Nanobody mutants against the bacterial toxin Y4kP

The nanobody covers a largely helical face of toxin Y4kP, where leucine, alanine, valine and aromatic side chains lie among polar ones beside a strand. Every structure here is a model and every binding outcome a prediction from it, with nothing measured.

Target sequence: MSKASLKWLRLALRDLDKIASYIAKDNPTAAQKVVQRIYEVALNLRDYPALGRLGRVPGTRELIISGFPFILVYRVKGRRVEILRVLHGARKWPPDKNNF

Starting nanobody: EVQLVESGGRLVRTGGSLRLSCAASGFLTFFMNMGWFRQAPGKEREVVAAINRSGRILTHASFVKGRFTISRDNAKNTVYLQMNSLKPEDTAVYYCAAQLSGSGYGPEKFDYWGQGTQVTVSS

Predicted complex (target, then binder):
Amino acid sequence: MSKASLKWLRLALRDLDKIASYIAKDNPTAAQKVVQRIYEVALNLRDYPALGRLGRVPGTRELIISGFPFILVYRVKGRRVEILRVLHGARKWPPDKNNF
Amino acid sequence: EVQLVESGGRLVRTGGSLRLSCAASGFLTFFMNMGWFRQAPGKEREVVAAINRSGRILTHASFVKGRFTISRDNAKNTVYLQMNSLKPEDTAVYYCAAQLSGSGYGPEKFDYWGQGTQVTVSS
Repeated sequence: MSKASLKWLRLALRDLDKIASYIAKDNPTAAQKVVQRIYEVALNLRDYPALGRLGRVPGTRELIISGFPFILVYRVKGRRVEILRVLHGARKWPPDKNNF
Repeated sequence: EVQLVESGGRLVRTGGSLRLSCAASGFLTFFMNMGWFRQAPGKEREVVAAINRSGRILTHASFVKGRFTISRDNAKNTVYLQMNSLKPEDTAVYYCAAQLSGSGYGPEKFDYWGQGTQVTVSS
């Protein structure tokens, strides 16, 4: 069975960039490991698109990244998994109405 | 934020050489594969070469037949395309691109793009 495709939406890339930059200020090696882990978890969704729980926003799913305080917010559109956001676990989600 | 800025495109004669540079900024670029693409008028954008973050060449278009070499200087966060034995059919806008996902090297697989630099090869 062929794998679903994976697409990172612009906001998810921006989220990932902010996470990496924040960690890298003090520990570039740790930033590298975090980005790699998040990327690998996202790739697994190609094989297991229903792995995340049903998300707080209708039509989305959420997957906690084990070992790190991050959550992937994603949706499944046919044979495509779309990564919508990468959230720090303490961050409010969904955001206030003015921020979404 | 990731930004890519190409430079080095100019007019050169057939048989000449040219080196393109892509200055990358934004911390995430250190984790990305980088590529050079080109687009001739009326044609689709096509991959020329791609390189991973450690400097290993990932793909190289057959149409360049070893005439072009991609390289990467991580200390300067800069990607290069050395172009030798240039032909008029190499005339195109050349784009630097970056991808986080590594599942292919078509243009749709790259997430960030520069504005492009024009290379013109005259007879």

Numbering runs sequentially along each chain, not by an antibody scheme. In the starting CDR1, F27 lies against target A20, S21, A24 and A31, L28 against target L16, D17 and V35, and F31 against target Q32 and V35. R53 in CDR2 meets target Q32. In CDR3, L100 touches target W8 and Y39, while D111 and Y112 rest on target L13. All mutations are in the nanobody, and each mutant is compared with the parent sequence, the best design up to that point.

L28F/R53Y is computed to be unfavorable. The mutant cannot be placed reliably, so its contacts are unknown. Phenylalanine may fit less well than leucine among target L16, D17 and V35, but the change beside target Q32 could also be responsible.

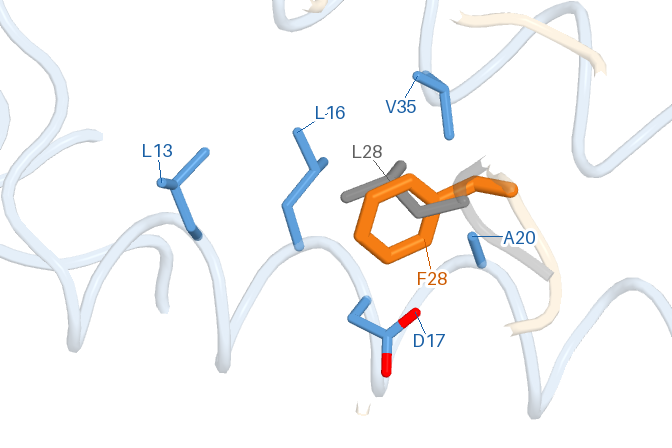
L28F laid onto the parent's pose near target L13, L16, D17 and V35, with the old side chain gray, the new one orange and target residues blue. Dashes in these pictures mark polar contacts in a single prediction; the description keeps to bonds found in a majority of the models.

F31Y/R53S comes out behind in the prediction. Both original residues touch target Q32; one gains a hydroxyl and the other loses length and charge. No dependable pose emerges to show which matters.

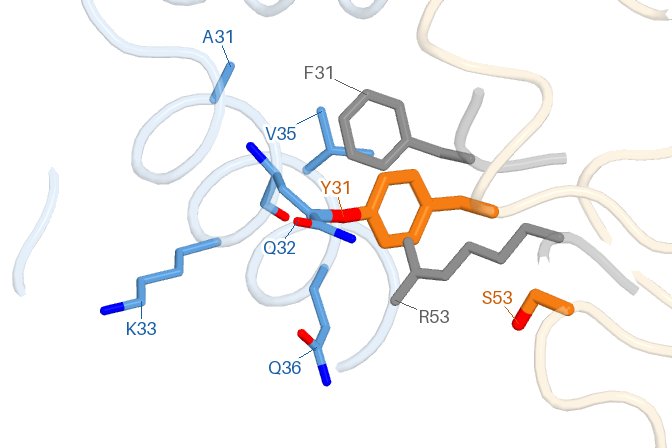
F31Y/R53S beside target Q32, V35 and Q36.

For F31L/R53Y, the computed result is unfavorable. It removes the ring against target Q32 and V35 and replaces the arginine, but the binding geometry is too uncertain to explain the loss.

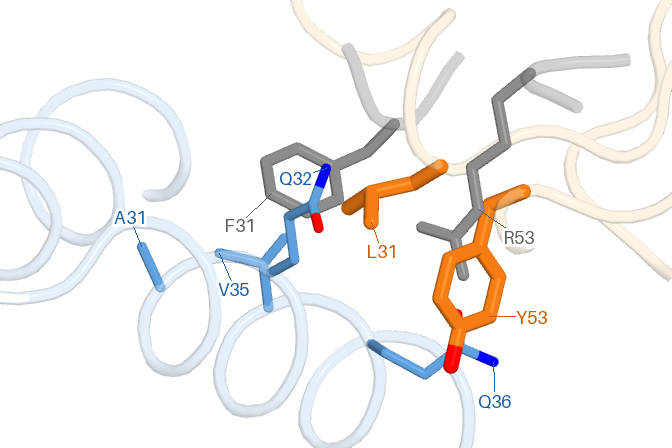
F31L/R53Y with target A31, Q32, V35 and Q36.

F30R/K109D comes out far ahead in the prediction and becomes the parent sequence. Neither position, in CDR1 and CDR3 respectively, holds a lasting target contact before or after. Elsewhere, nanobody R53 gains a hydrogen bond to target Q36, and S103 gains one to the backbone of target L6. The effect may be indirect, through loop shape or charge, and cannot be assigned to either mutation.

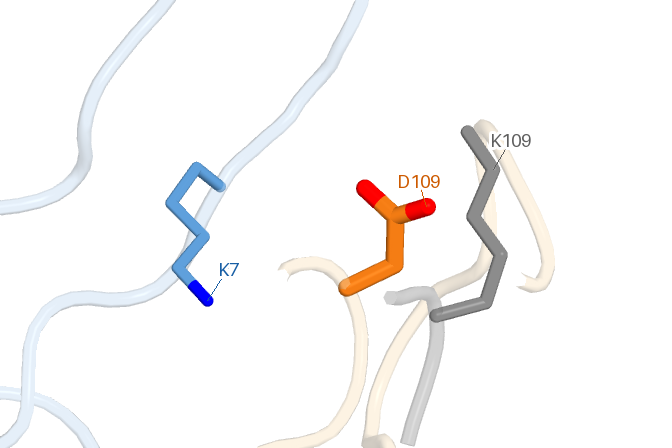
K109D and target K7.

F27Y/D111N is computed to be unfavorable. Y27 keeps the phenylalanine's contacts with target A20, A31 and Q32 and hydrogen bonds to the backbone of target P28 and Q32, but leaves target A24. N111 still touches target L13, while the bond from S103 to target L6 disappears. New hydrogen bonds evidently do not guarantee a gain.

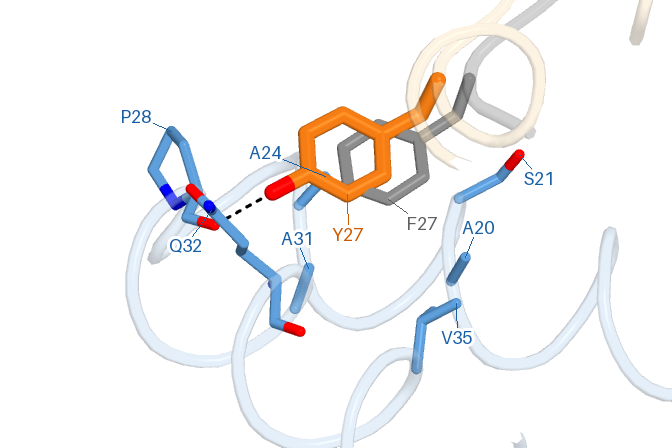
F27Y among target A20, A24, P28, A31 and Q32.

The prediction puts M32F/L100F far behind. In the parent, nanobody M32 has no persistent target contact, and L100 sits against target W8, L13 and Y39. The mutant has no trustworthy pose, leaving the cause open.

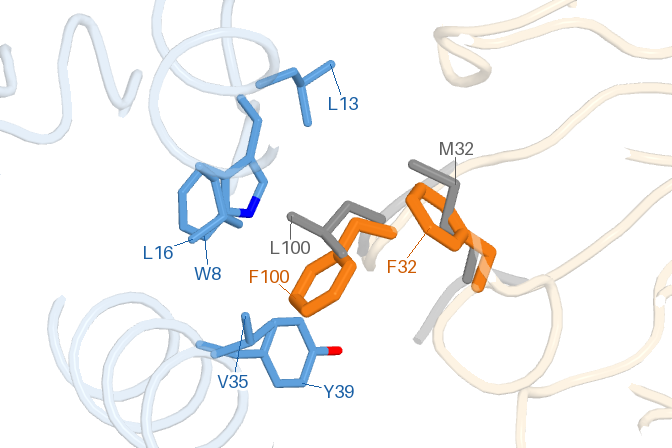
M32F/L100F laid onto the parent's pose, with target W8, L13, L16, V35 and Y39.

L100F/S103G is computed to be favorable and is carried forward. F100 retains target W8, L13 and Y39 and also reaches target L16. G103 gives up the serine's contacts with target S5 and L6, while nanobody S101 gains a hydrogen bond to the backbone of target W8. Since phenylalanine can fit at 100, the previous loss probably involves M32F or that particular pairing.

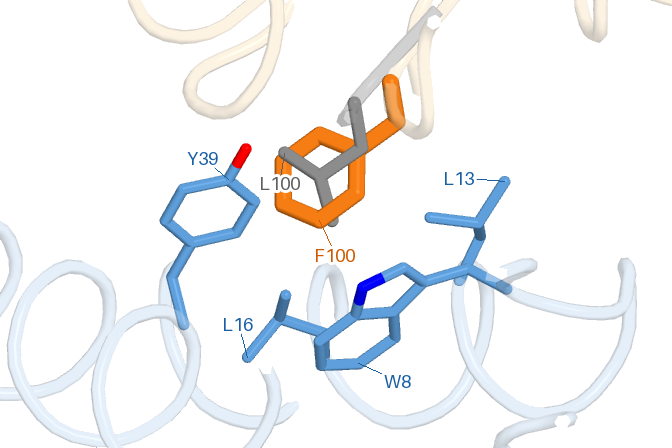
L100F amid target W8, L13, L16 and Y39.

R30K/F31Y falls far behind in the prediction. Position 30 still makes no regular target contact, and Y31 touches target Q32 and V35 as F31 does, so the contacts do not explain the drop. A hydroxyl may be costly to bury there, or R30 may matter indirectly.

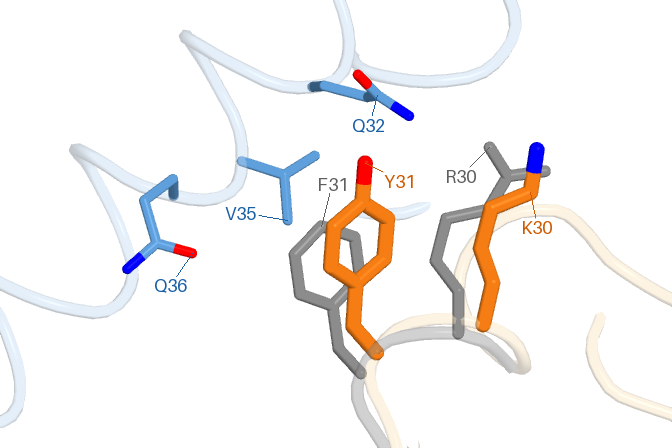
R30K/F31Y near target Q32, V35 and Q36.

With F27W/F100L, the computed outcome is unfavorable. W27 picks up target P28 but loses target A31 and Q32, and L100 no longer reaches target L16. Nanobody L28 also parts from target V35, and S101 loses its bond to target W8. The bulky indole may shift CDR1, although its effect is not isolated.

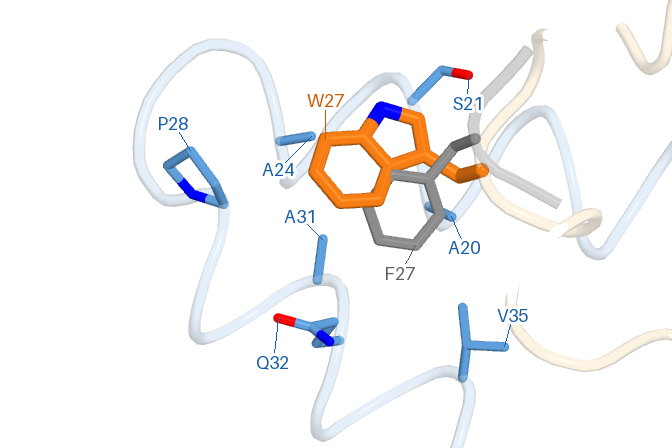
F27W beside target A20, A24, P28, A31 and Q32.

L28F/F100Y is computed to be strongly unfavorable. Both original side chains touch target L16, so enlarging one and adding a hydroxyl to the other might crowd a shared nonpolar patch. No reliable complex is available to check this.

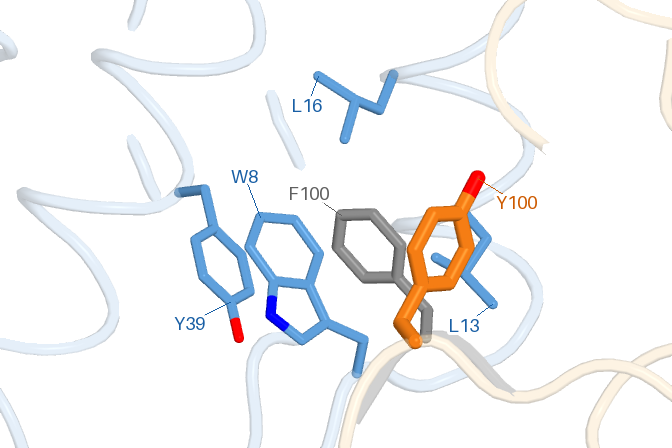
F100Y laid onto the parent's pose, with target W8, L13, L16 and Y39.

F31H/N52D comes out far behind in the prediction. H31 stays on target V35 but trades target Q32 for Q36, to which it hydrogen bonds. Position 52 in CDR2 has no stable target contact either way. A polar ring may cover the valine poorly, and the added charge could also contribute.

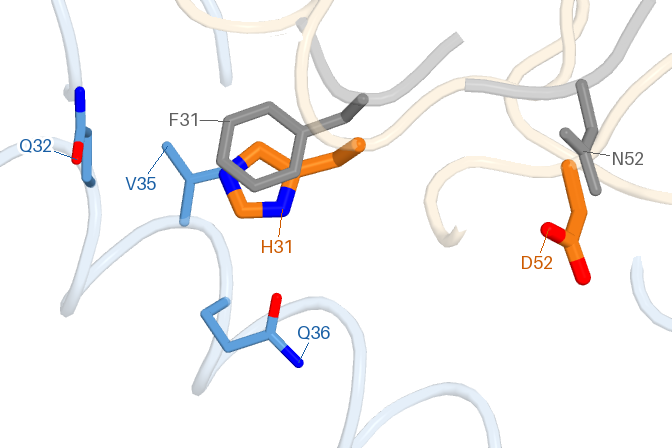
F31H/N52D with target Q32, V35 and Q36.

The prediction places F31M/S101L behind the parent sequence. M31 preserves the contacts with target Q32 and V35. L101 exchanges the serine's bond to the target W8 backbone for contact with target L6, Y39 and L43, and the L28 backbone gains a bond to target D17. These gains may not repay the lost ring or serine bond.

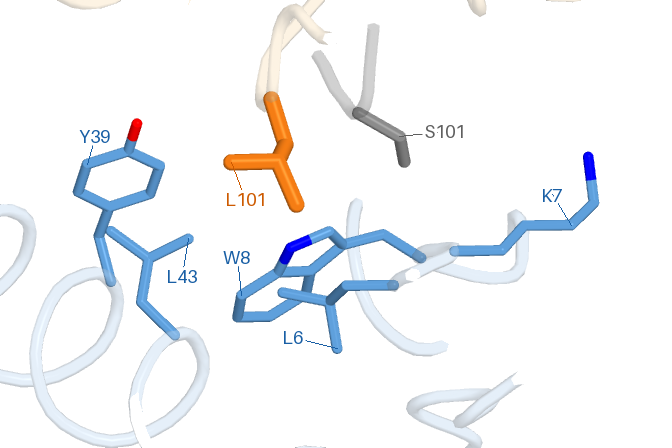
S101L among target L6, K7, W8, Y39 and L43.

F100L/G102V comes out ahead in the prediction and is the new parent sequence. L100 releases target L16 but holds target W8, L13 and Y39. Where glycine has no consistent contact, V102 forms a backbone-to-backbone hydrogen bond with target L6, and nanobody F31 now also touches target Q36. Valine favors extended backbones, which may help CDR3 pair with the target strand, though it is not tested alone.

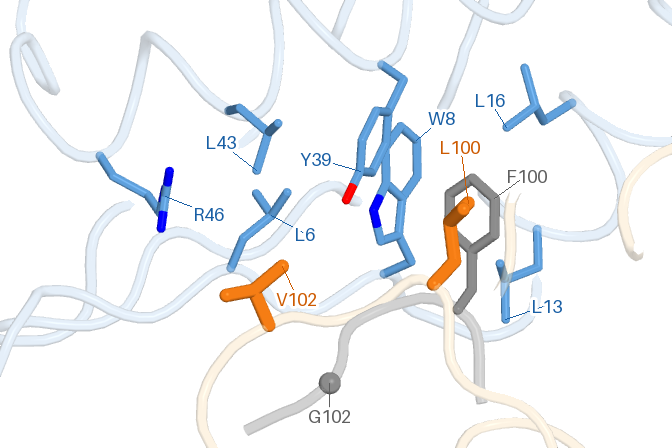
F100L/G102V near target L6, W8, L13, L16 and Y39.

L28F/F31L is computed to be unfavorable. F28 meets the same target residues as leucine, but L31 loses target Q32, and the bond from nanobody R53 to target Q36 disappears. Swapping the two residues preserves composition, which suggests that shape matters beyond hydrophobicity.

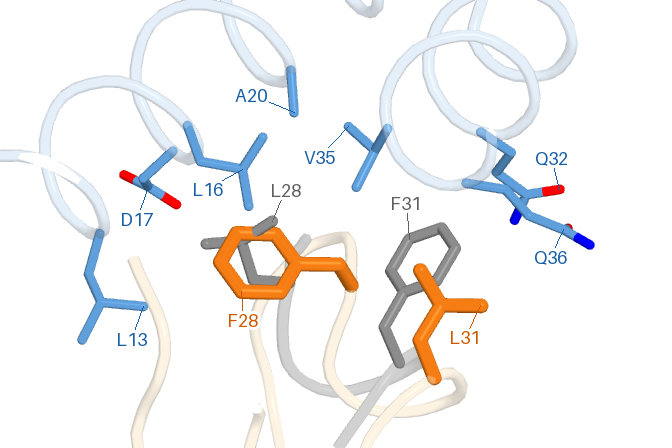
L28F/F31L against target L16, D17, Q32, V35 and Q36.

F31S/S101D lands far behind in the prediction. S31 only grazes target Q32 and Y39, where phenylalanine covers target Q32, V35 and Q36. D101 keeps the serine's contact with target K7 and its bond to the target W8 backbone. The lost ring is a plausible cause, though the aspartate may add a cost.

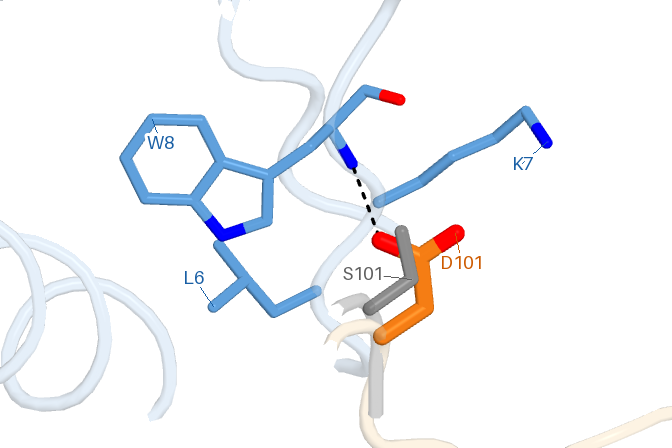
S101D beside target L6, K7 and W8.

For L100V/D111W, the computed result is strongly unfavorable. Valine shortens the side chain facing target W8, L13 and Y39, and tryptophan cannot make the salt bridge that D111 forms with target K7 in the parent. Either could matter, but the mutant's placement is unresolved.

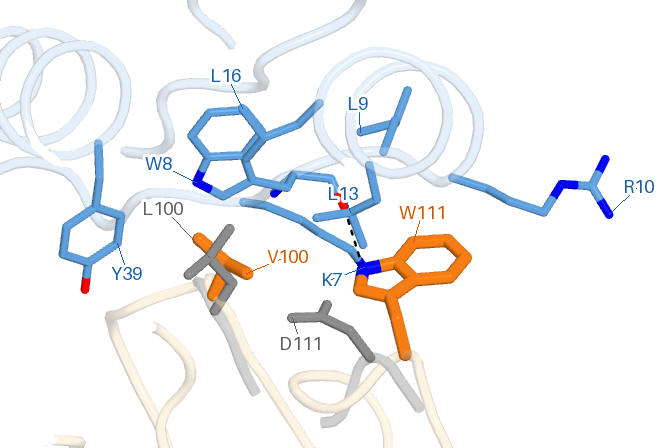
L100V/D111W laid onto the parent's pose, with target K7, W8, L13 and Y39.

The best design is the F100L/G102V mutant, which differs from the start by F30R/G102V/S103G/K109D, position 100 having returned to leucine. It comes out far ahead of the start in the prediction, with a confidently modeled interface.

Final nanobody: EVQLVESGGRLVRTGGSLRLSCAASGFLTRFMNMGWFRQAPGKEREVVAAINRSGRILTHASFVKGRFTISRDNAKNTVYLQMNSLKPEDTAVYYCAAQLSVGGYGPEDFDYWGQGTQVTVSS

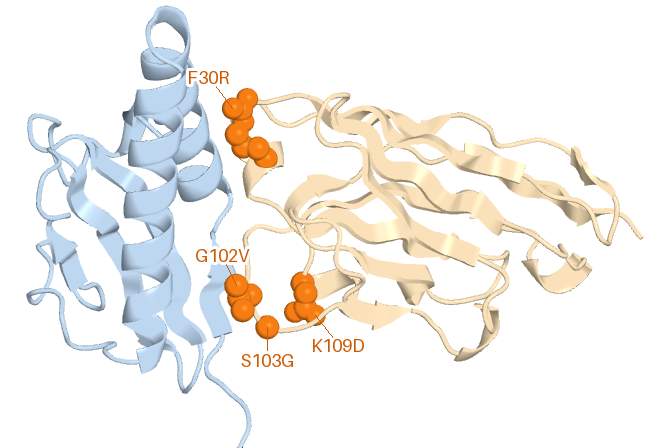
The whole final complex, with the target pale blue, the nanobody pale orange and side chains that differ from the start as orange spheres.

On this target, the predictions favor nonpolar side chains of particular shapes over the helices: F27 on target A20, A24 and A31, L28 on target L16 and V35, and F31 across target Q32, V35 and Q36. Position 100 accepts leucine or phenylalanine against target W8, L13 and Y39. Along the strand, they favor a CDR3 in which S101 and V102 hydrogen bond to the target backbone and D111 pairs with target K7. Nanobody R53 adds a bond to target Q36, and R30 and D109 are favored as a pair despite lacking direct contacts.

The predictions argue against larger rings at 27 or 28, replacing F31, R53, S101 or D111, and tyrosine or valine at 100. Each of those mutations comes paired with another, so the warnings are provisional, and the best supported is to keep phenylalanine at 31.